Our target was a bacterial short-chain dehydrogenase/reductase, or possibly one domain of it.

Target sequence: MVSIVGSPNVAYVGSKFASRGMTKHVAVQYGPDNIRVNSVHPGYIKTPMMAAASGADGGGIVPSIPLRRMAEPEEVSKLVLFLASDDSSYISGMEHVIDAGLTAQ

The site lay along a target strand running from Ile35 to Pro42. On one side was a helix presenting Phe17, Met22, Val26 and Tyr30, and on the other a helix presenting Val80, Leu83 and Ala84, followed by the acidic Asp86.

We started from a 68-residue minibinder: QEFSRFGKDMRIEKAKDEDGNPVFIIAVRREDDEDDEDDDGGWNLVIIRAPGGEEVAREAVKLIVRSL

The predicted pose of the binder on its target:
């Protein structure tokens, strides 16, 4: 099954339907065991190498990002910690896009 | 905190929450066979929280890893 056809939004559109479906299937199958399964799909994350090499505009990608910046790594890890904690106890089987609105366009 | 490597396309980390329950974090590299803009830093994450026990959680992890 081809998951992507002619897409402009590379980072999010590159996700396969199979990996999305497997998150849901496993979350449903193991829900009675109180196992939660969630996925996180980041946009562009600022790394020290990228910041040093690309300058302020990330090699031209920052203007395309609605919030006009890349994520700090901590912004993504906070979502991961939230999904791993009891604070998200009713959240399971879903994809969580954290991309500053990039794929909402 | 344990983790294992399955080559360059997937990394698995095992952790525990504050109550000692298993948490698995699977980092899966996004496909870049078209050599798009995310070829070296693009990872999707799967978070599996399993307060019901480690053995059942490992079965769920195995199913997800096989699908990837």
């Amino acid at each position: 099954m081809v998951s992507i056809v002619g897409s402009p939004n590379v980072a999010y559109v590159g996700s396969k339907f199979a990996s999305r479906g497997m998150t849901k299937h496993v979350a449903v199958q193991y829900g009675p065991d109180n196992i939660r399964v969630n996925s996180v799909h980041p946009g562009y994350i600022k790394t020290p190498m990228m910041a040093a090499a690309s300058g302020a505009d990330g090699g031209g990608i920052v203007p395309s990002i609605p919030l006009r910046r890349m994520a700090e790594p901590e912004e993504v890890s906070k979502l991961v910690l939230f999904l791993a904690s009891d604070d998200s106890s009713y959240i399971s089987g879903m994809e969580h896009v954290i991309d500053a609105g990039l794929t909402a366009q | 905190q344990e983790f294992s490597r399955f080559g360059k396309d997937m990394r698995i980390e095992k952790a525990k929450d504050e109550d000692g329950n298993p948490v698995f974090i699977i980092a899966v590299r996004r496909e870049d066979d078209e050599d798009d803009e995310d070829d070296d830093g693009g990872w999707n994450l799967v978070i599996i929280r399993a307060p019901g026990g480690e053995e059942v959680a490992r079965e769920a992890v195995k199913l997800i890893v096989r699908s990837l």

The binder's fourth strand paired with the target strand through backbone hydrogen bonds, while its helix rested against target Met22, Val26 and Tyr30. Every structure and every effect on binding you will hear about came from a prediction model, so take them as plausible estimates that nobody measured. Each candidate was made by mutating the best binder so far, which I'll call the reference, and was compared with it.

## Candidate 1

We began with Asp19Gln, and predicted binding was essentially unchanged. This binder loop residue had sat near target Asp86, one negative charge beside another. Neutral glutamine removed that repulsion but only grazed Asp86, while the pose shifted and binder Leu45 lost its packing on target Val40. Any relief was apparently small or offset, so the starting design remained the reference.

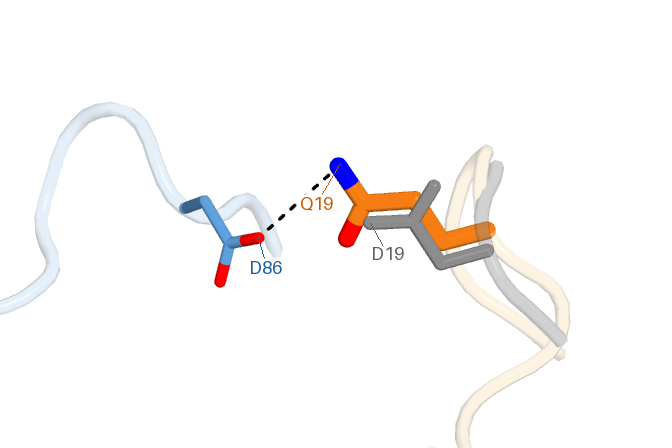
Asp19Gln beside target Asp86, with the old side chain in gray, the new one in orange and target residues in blue. Here and below, any dashes link polar atoms that lie close in one sampled model; a bond that most other predictions lack is treated as absent in the text.

## Candidate 2

Glu31Asp/Glu59Lys also had a neutral predicted effect and was not kept. Binder loop position 31 had no lasting target contact with either acid. On the binder helix, Lys59 lay against target Tyr30 as the glutamate had, suggesting that this contact could survive a charge reversal.

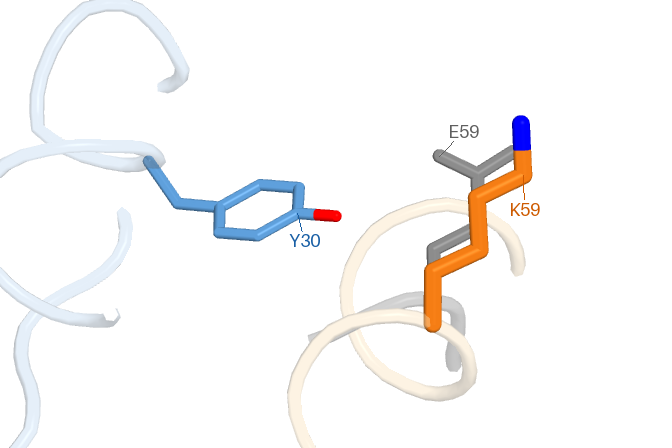
Glu59Lys with target Tyr30.

## Candidate 3

With Asn44Leu/Ser67Tyr, predicted affinity decreased. Binder Asn44, on the pairing strand, had hydrogen-bonded to target His41, which a leucine side chain cannot do, and binder Ser67 had touched target Met22. The binder now adopted a different pose, with Leu44 against target Arg36 and Ala84, and Tyr67 against target Leu81. Either the lost polar anchor or the added bulk could have been responsible, and we dropped both.

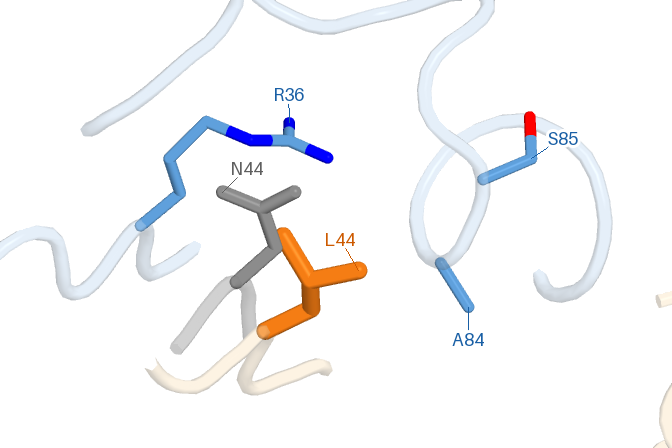
Asn44Leu with target Arg36, Ala84 and Ser85, the old binder laid onto the new pose.

## Candidate 4

Arg30Leu/Glu37Asp was far less likely to bind, by the model, and was discarded. Binder Arg30 had reached from its loop to hydrogen-bond with the backbone of target Pro42, whereas binder Glu37 had no regular partner. Leucine cannot make that bond, but the model could not place this candidate reliably, so there were no new contacts to test the explanation against.

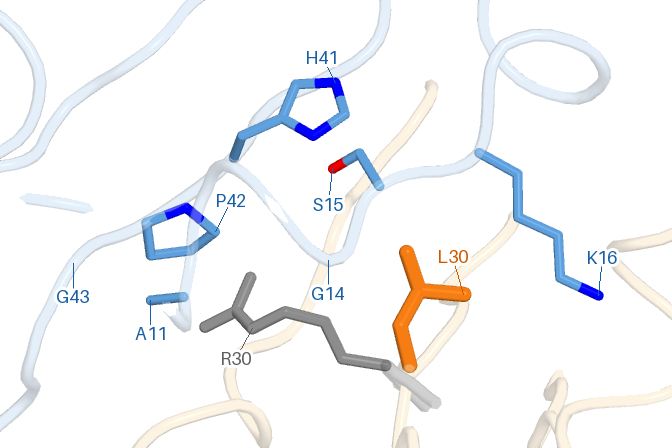
Arg30Leu near target Ser15, Lys16, His41 and Pro42, the variant laid onto the earlier pose.

## Candidate 5

For Trp43Met/Val46Asn, the predicted effect was negative. Both positions belonged to the binder's pairing strand, where Trp43 had brushed target Pro42 and Val46 had lightly touched target Val37 to Ser39. In a different pose, Met43 paired with the backbone of target Asn34 and Arg36, and Asn46 lay against the hydrophobic target residues Val80 and Leu83. Asparagine favors strands less than valine does, which may have unsettled the original pairing. The reference stayed.

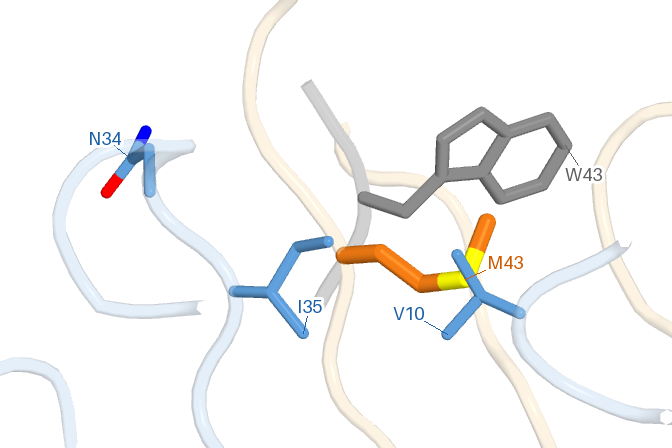
Trp43Met with target Val10, Asn34 and Ile35, the old binder laid onto the new pose.

## Candidate 6

Val46Leu/Ala60Leu sharply reduced predicted binding and was rejected. No dependable pose emerged. Binder Ala60 had packed against target Tyr30, so leucine may have crowded the meeting of the two helices. But strand position 46 had again lost its beta-branched valine, and we could not separate the two effects.

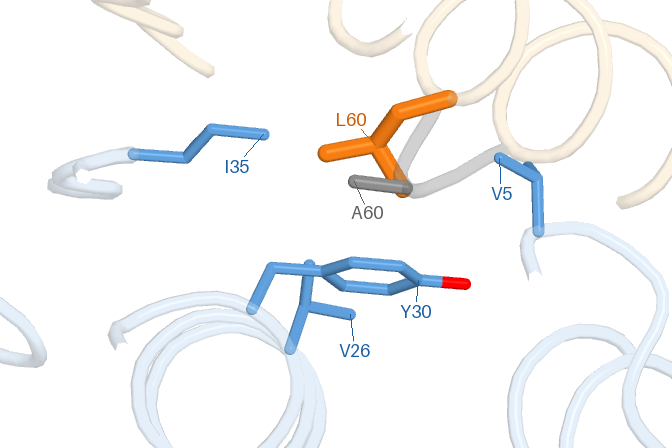
Ala60Leu with target Val5, Val26, Tyr30 and Ile35.

## Candidate 7

Glu34Ala left predicted affinity about where it was. The pose moved somewhat, but neither side chain, out in the binder's long acidic loop, held on to the target. That charge seemed dispensable, though removing it earned no place in the reference.

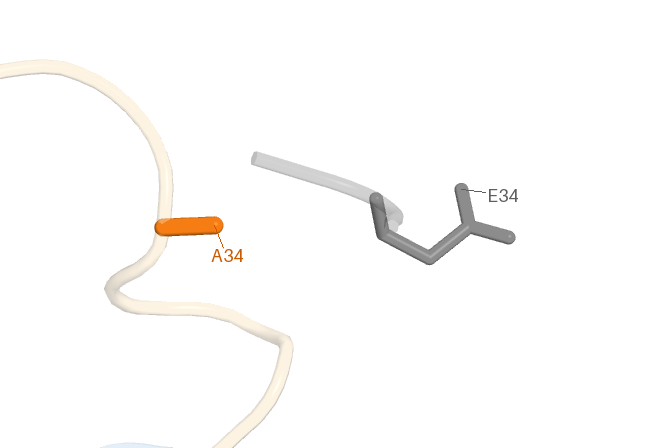
Glu34Ala, the old binder laid onto the new pose, with no target residue close enough to draw.

## Candidate 8

Arg30Asn/Glu37Arg came out level with the reference by the score and was not adopted. In a shifted pose, binder Asn30 gave up the hydrogen bond to target Pro42 and merely skimmed target Gly14, while binder position 37 still had no steady partner. So that bond appeared not to be essential, and its loss alone was an unlikely explanation for candidate 4.

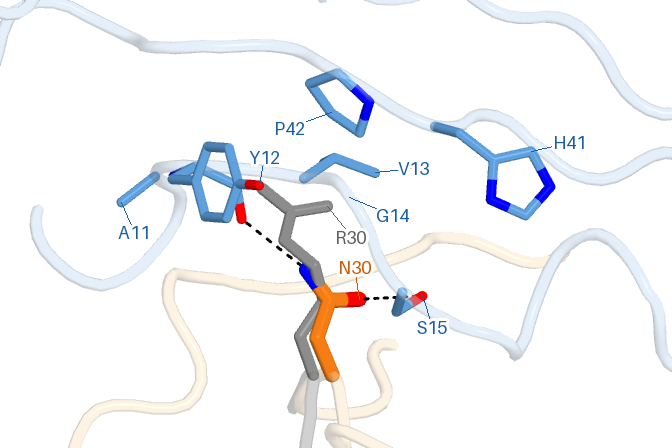
Arg30Asn with target Gly14, Ser15, His41 and Pro42.

## Candidate 9

Predicted binding was reduced by Arg30Trp/Ile48Leu, so neither was retained. Binder Trp30 lost the bond to target Pro42 and made only glancing contact with target Ser15 and Lys16. Binder Leu48 kept target Val37 and added Ile35, but along the same strand, binder Leu45 lost target Val40 and binder Ile47 lost target Leu83. Position 30 may prefer a polar residue, which would fit all its variants, although leucine at 48 could equally have disturbed the strand.

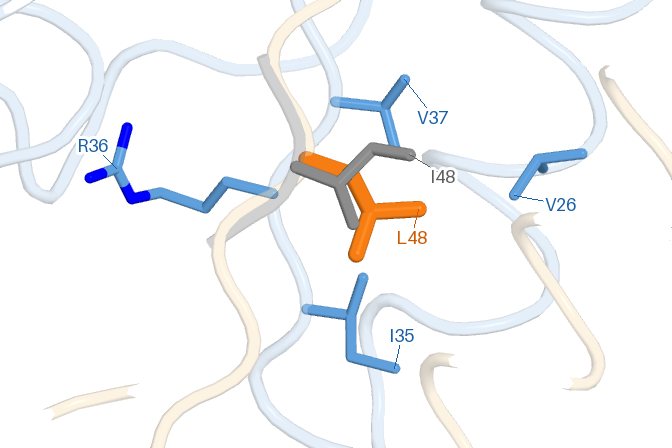
Ile48Leu with target Val26, Ile35, Arg36 and Val37.

## Candidate 10

The predicted effect of Glu31Val/Glu59Gln was strongly negative, and we set it aside. The model found no pose it could trust. Binder Glu31 had lacked a stable target contact, and binder Glu59 had rested on target Tyr30, as lysine could too. Those contacts did not explain so large a drop.

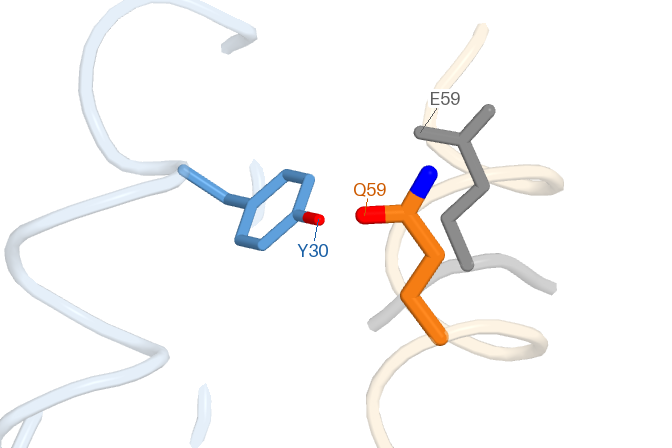
Glu59Gln with target Tyr30, the variant laid onto the earlier pose.

## Candidate 11

Asn44Asp, on its own, increased predicted affinity. Like asparagine, binder Asp44 packed against target His41 and hydrogen-bonded to it. The pose shifted, bringing binder Val46 onto target Phe17 and taking binder Asp17 away from the like charge of target Asp86. A carboxylate is a strong hydrogen-bond acceptor and may have suited the histidine better, a reading consistent with leucine's poor showing here. This became the new reference.

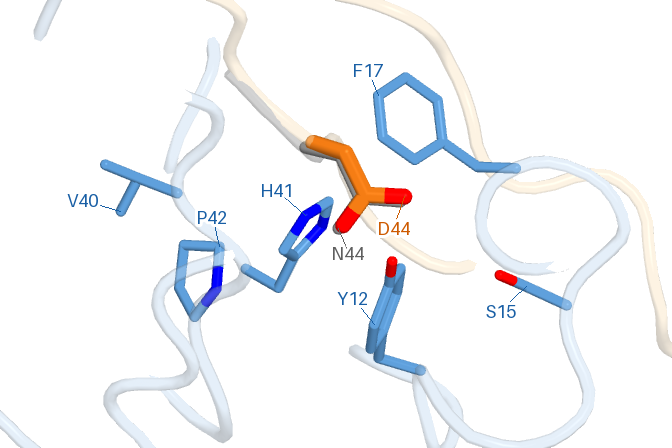
Asn44Asp with target Phe17, Val40, His41 and Pro42.

## Candidate 12

Ile47Val/Val56Arg was superior by the score. On the binder strand, Val47 kept the backbone pairing with target Asn38 and the packing on target Val80, Leu83 and Ala84, giving up only Val40. Nearby, binder Ile25 gained contact with target Val80.

On the binder helix, Val56 had touched target Tyr30, Asp33 and Ile35. Arginine let go of Ile35, kept the other two and formed a salt bridge with Asp33. That charge pairing was an appealing explanation, but the tighter company around Val80 might also have helped. Both mutations entered the reference.

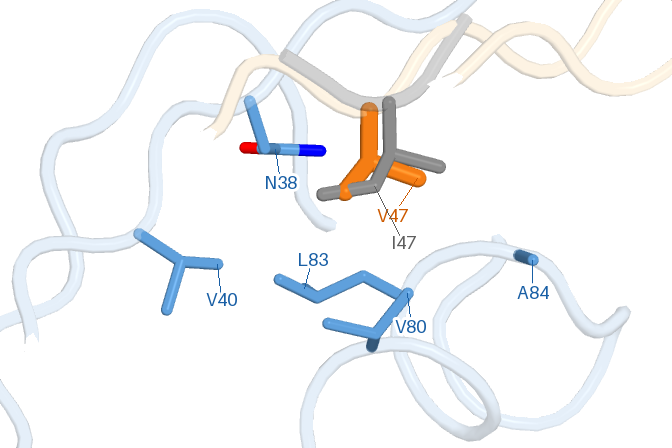
Ile47Val with target Asn38, Val40, Val80, Leu83 and Ala84.

## Candidate 13

Gly53Asn made no real difference to predicted binding. The glycine, in the loop leading into the binder helix, had no persistent target contact, and asparagine only just reached target Asp33 and Ile35. There seemed to be room for a side chain but little for it to do, so glycine stayed.

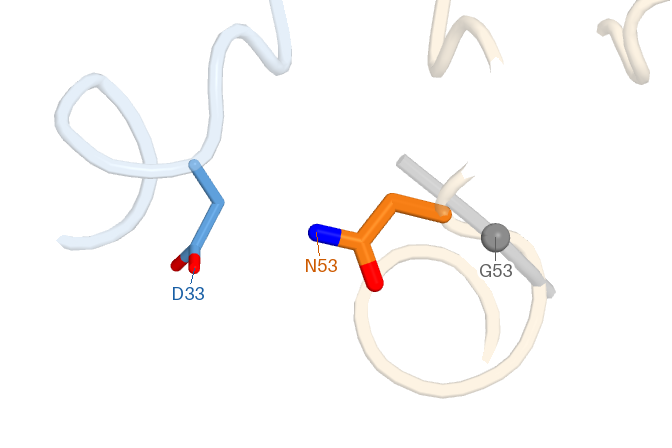
Gly53Asn with target Asp33.

## Candidate 14

By the model, Gly52Asn/Glu59Tyr was less likely to bind. Binder Asn52 turned a faint contact with target Asp33 into a hydrogen bond to its backbone. However, binder Glu59, which in this reference hydrogen-bonded to target Tyr30, gave way to a tyrosine that only packed there. Binder Arg56 also lost its packing on target Asp33, and binder Arg49 on target Ser85. The new bond apparently did not repay these losses, and the pair was dropped.

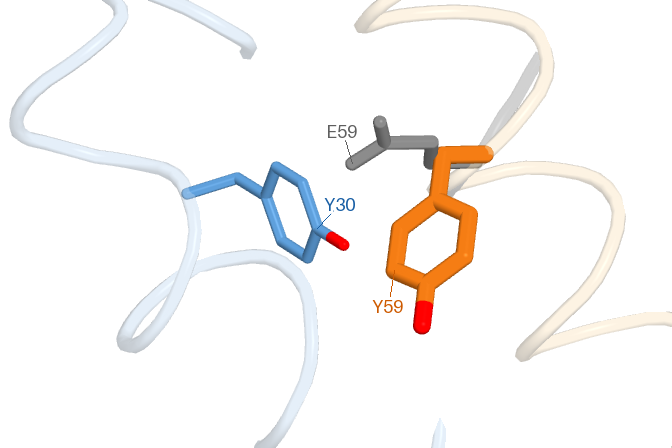
Glu59Tyr with target Tyr30.

## Candidate 15

With Asp40Pro/Leu45Tyr, predicted binding was unchanged. Binder loop position 40, previously without a partner, now touched target Met49. Binder Tyr45 preserved the backbone pairing with target Val40, but its side chain packed on target Pro42 instead of Val40. It looked like an even trade, and the reference stood.

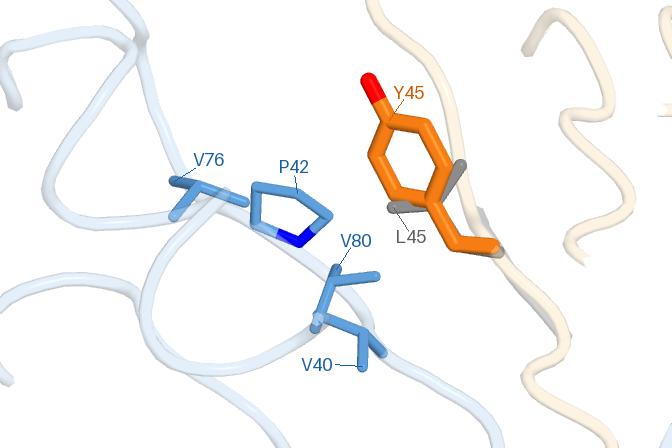
Leu45Tyr with target Val40, Pro42, Val76 and Val80.

## Candidate 16

Pro51Arg/Ile64Val improved predicted binding. Binder Pro51, just past the pairing strand, had simply leaned on target Asn34. Arginine has the backbone NH that proline lacks, and it now made a backbone hydrogen bond with Asn34 as well as a salt bridge with target Asp86. On the binder helix, the smaller Val64 kept target Val26 and added Met22.

As the pose shifted, binder Glu31 formed a salt bridge with target Lys16, binder Leu68 reached target Met22, and binder Asp19 moved clear of target Asp86, although binder Ala50 left target Ile35. Longer strand pairing, better matched charges and a resettled helix may all have contributed. Both mutations were carried forward.

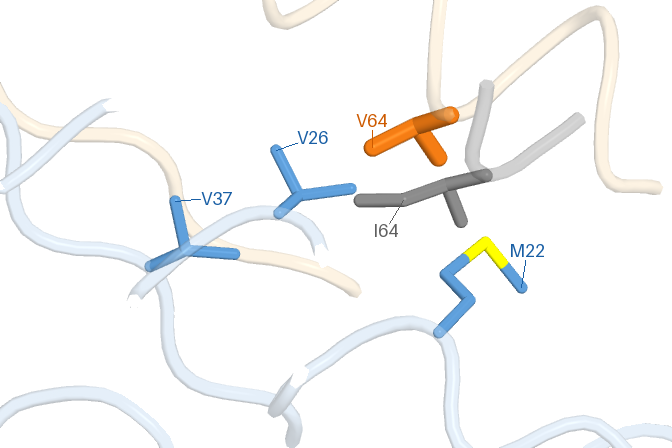
Ile64Val with target Met22, Val26 and Val37.

## Candidate 17

The predicted effect of Asp33Ala/Gly53Asn was negligible, and neither was kept. Binder position 33, in the acidic loop, stayed out of regular contact before and after. Binder Asn53 again just brushed target Asp33 and Ile35, so both positions seemed peripheral.

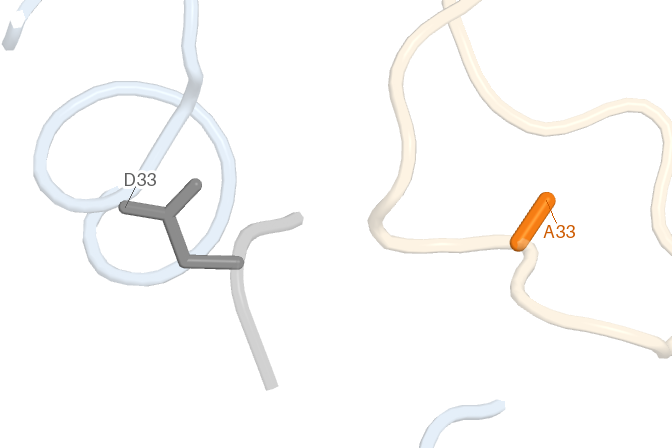
Asp33Ala, the old binder laid onto the new pose, with no target residue near enough to show.

## Candidate 18

Asp40Pro/Ser67Asn neither raised nor lowered predicted affinity appreciably. In a shifted pose, binder Pro40 found target Tyr44, where aspartate had had no partner. Binder Asn67 touched target Met22 just as serine had, suggesting that a small polar residue sufficed at this end of the helix. We kept the reference.

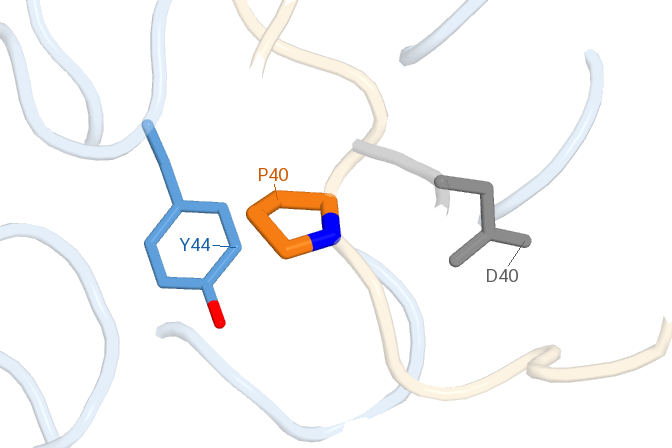
Asp40Pro with target Tyr44, the old binder laid onto the new pose.

## Candidate 19

Asp40Pro alone was about as likely to bind as the reference, by the model, and was not adopted. Like the aspartate, the proline made no consistent target contact, and binder Leu68 slipped off target Met22. Its partners had varied from one candidate to another, which suggested a mobile loop with no settled role at this position.

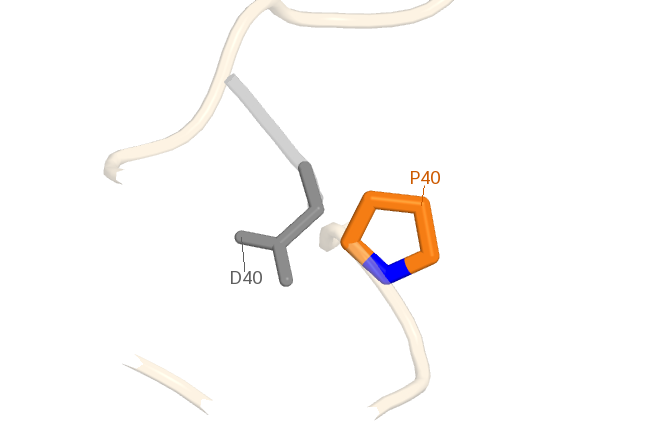
Asp40Pro, the old binder laid onto the new pose, with no target residue within drawing distance.

## What the predictions favored

The best design was candidate 16, carrying Asn44Asp/Ile47Val/Pro51Arg/Val56Arg/Ile64Val. It was far superior to the start by the score, and its modelled interface was confident.

Final sequence: QEFSRFGKDMRIEKAKDEDGNPVFIIAVRREDDEDDEDDDGGWDLVVIRARGGEERAREAVKLVVRSL

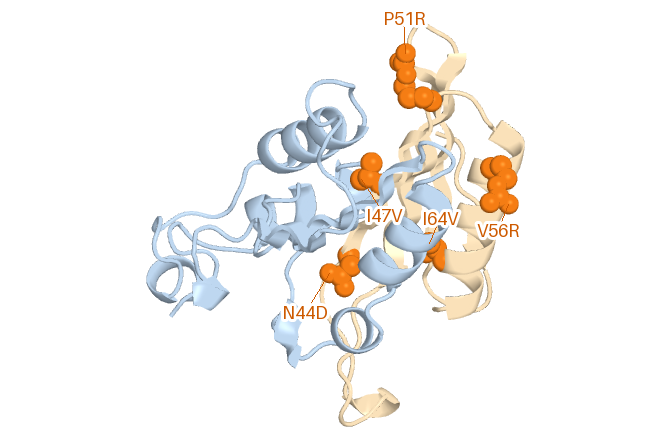
The whole final complex, with the target in pale blue, the binder in pale orange and the side chains that differ from the start as orange spheres.

So what did this target want? The predictions favored a binder strand whose positions 45, 47, 49 and 51 paired with the backbone of target Val40, Asn38, Arg36 and Asn34. Beta-branched hydrophobic residues suited its middle, with binder Val46 on target Phe17, Val47 on target Val80, Leu83 and Ala84, and Ile48 on target Val37. The binder helix covered target Met22, Val26 and Tyr30 with Ala60, Leu63, Val64 and a small polar residue at 67.

Around that core, the model favored complementary polar groups. Binder Asp44 against target His41 was the only gain traced to a single mutation. Arginines at binder 49 and 51 met target Asp86, and another at 56 met target Asp33, though those at 51 and 56 each arrived with a second mutation.

The things to avoid were inferred from paired mutations, so hold them loosely: hydrophobic residues at binder 30, 31 or 44, replacements for Val46 or Ile48, and bulky side chains at 59, 60 or 67. Mutations at binder 19, 33, 34, 40 and 53 offered little either way. The predictions favored preserving the strand pairing, keeping the packing compact and matching the charges at the edges of the site.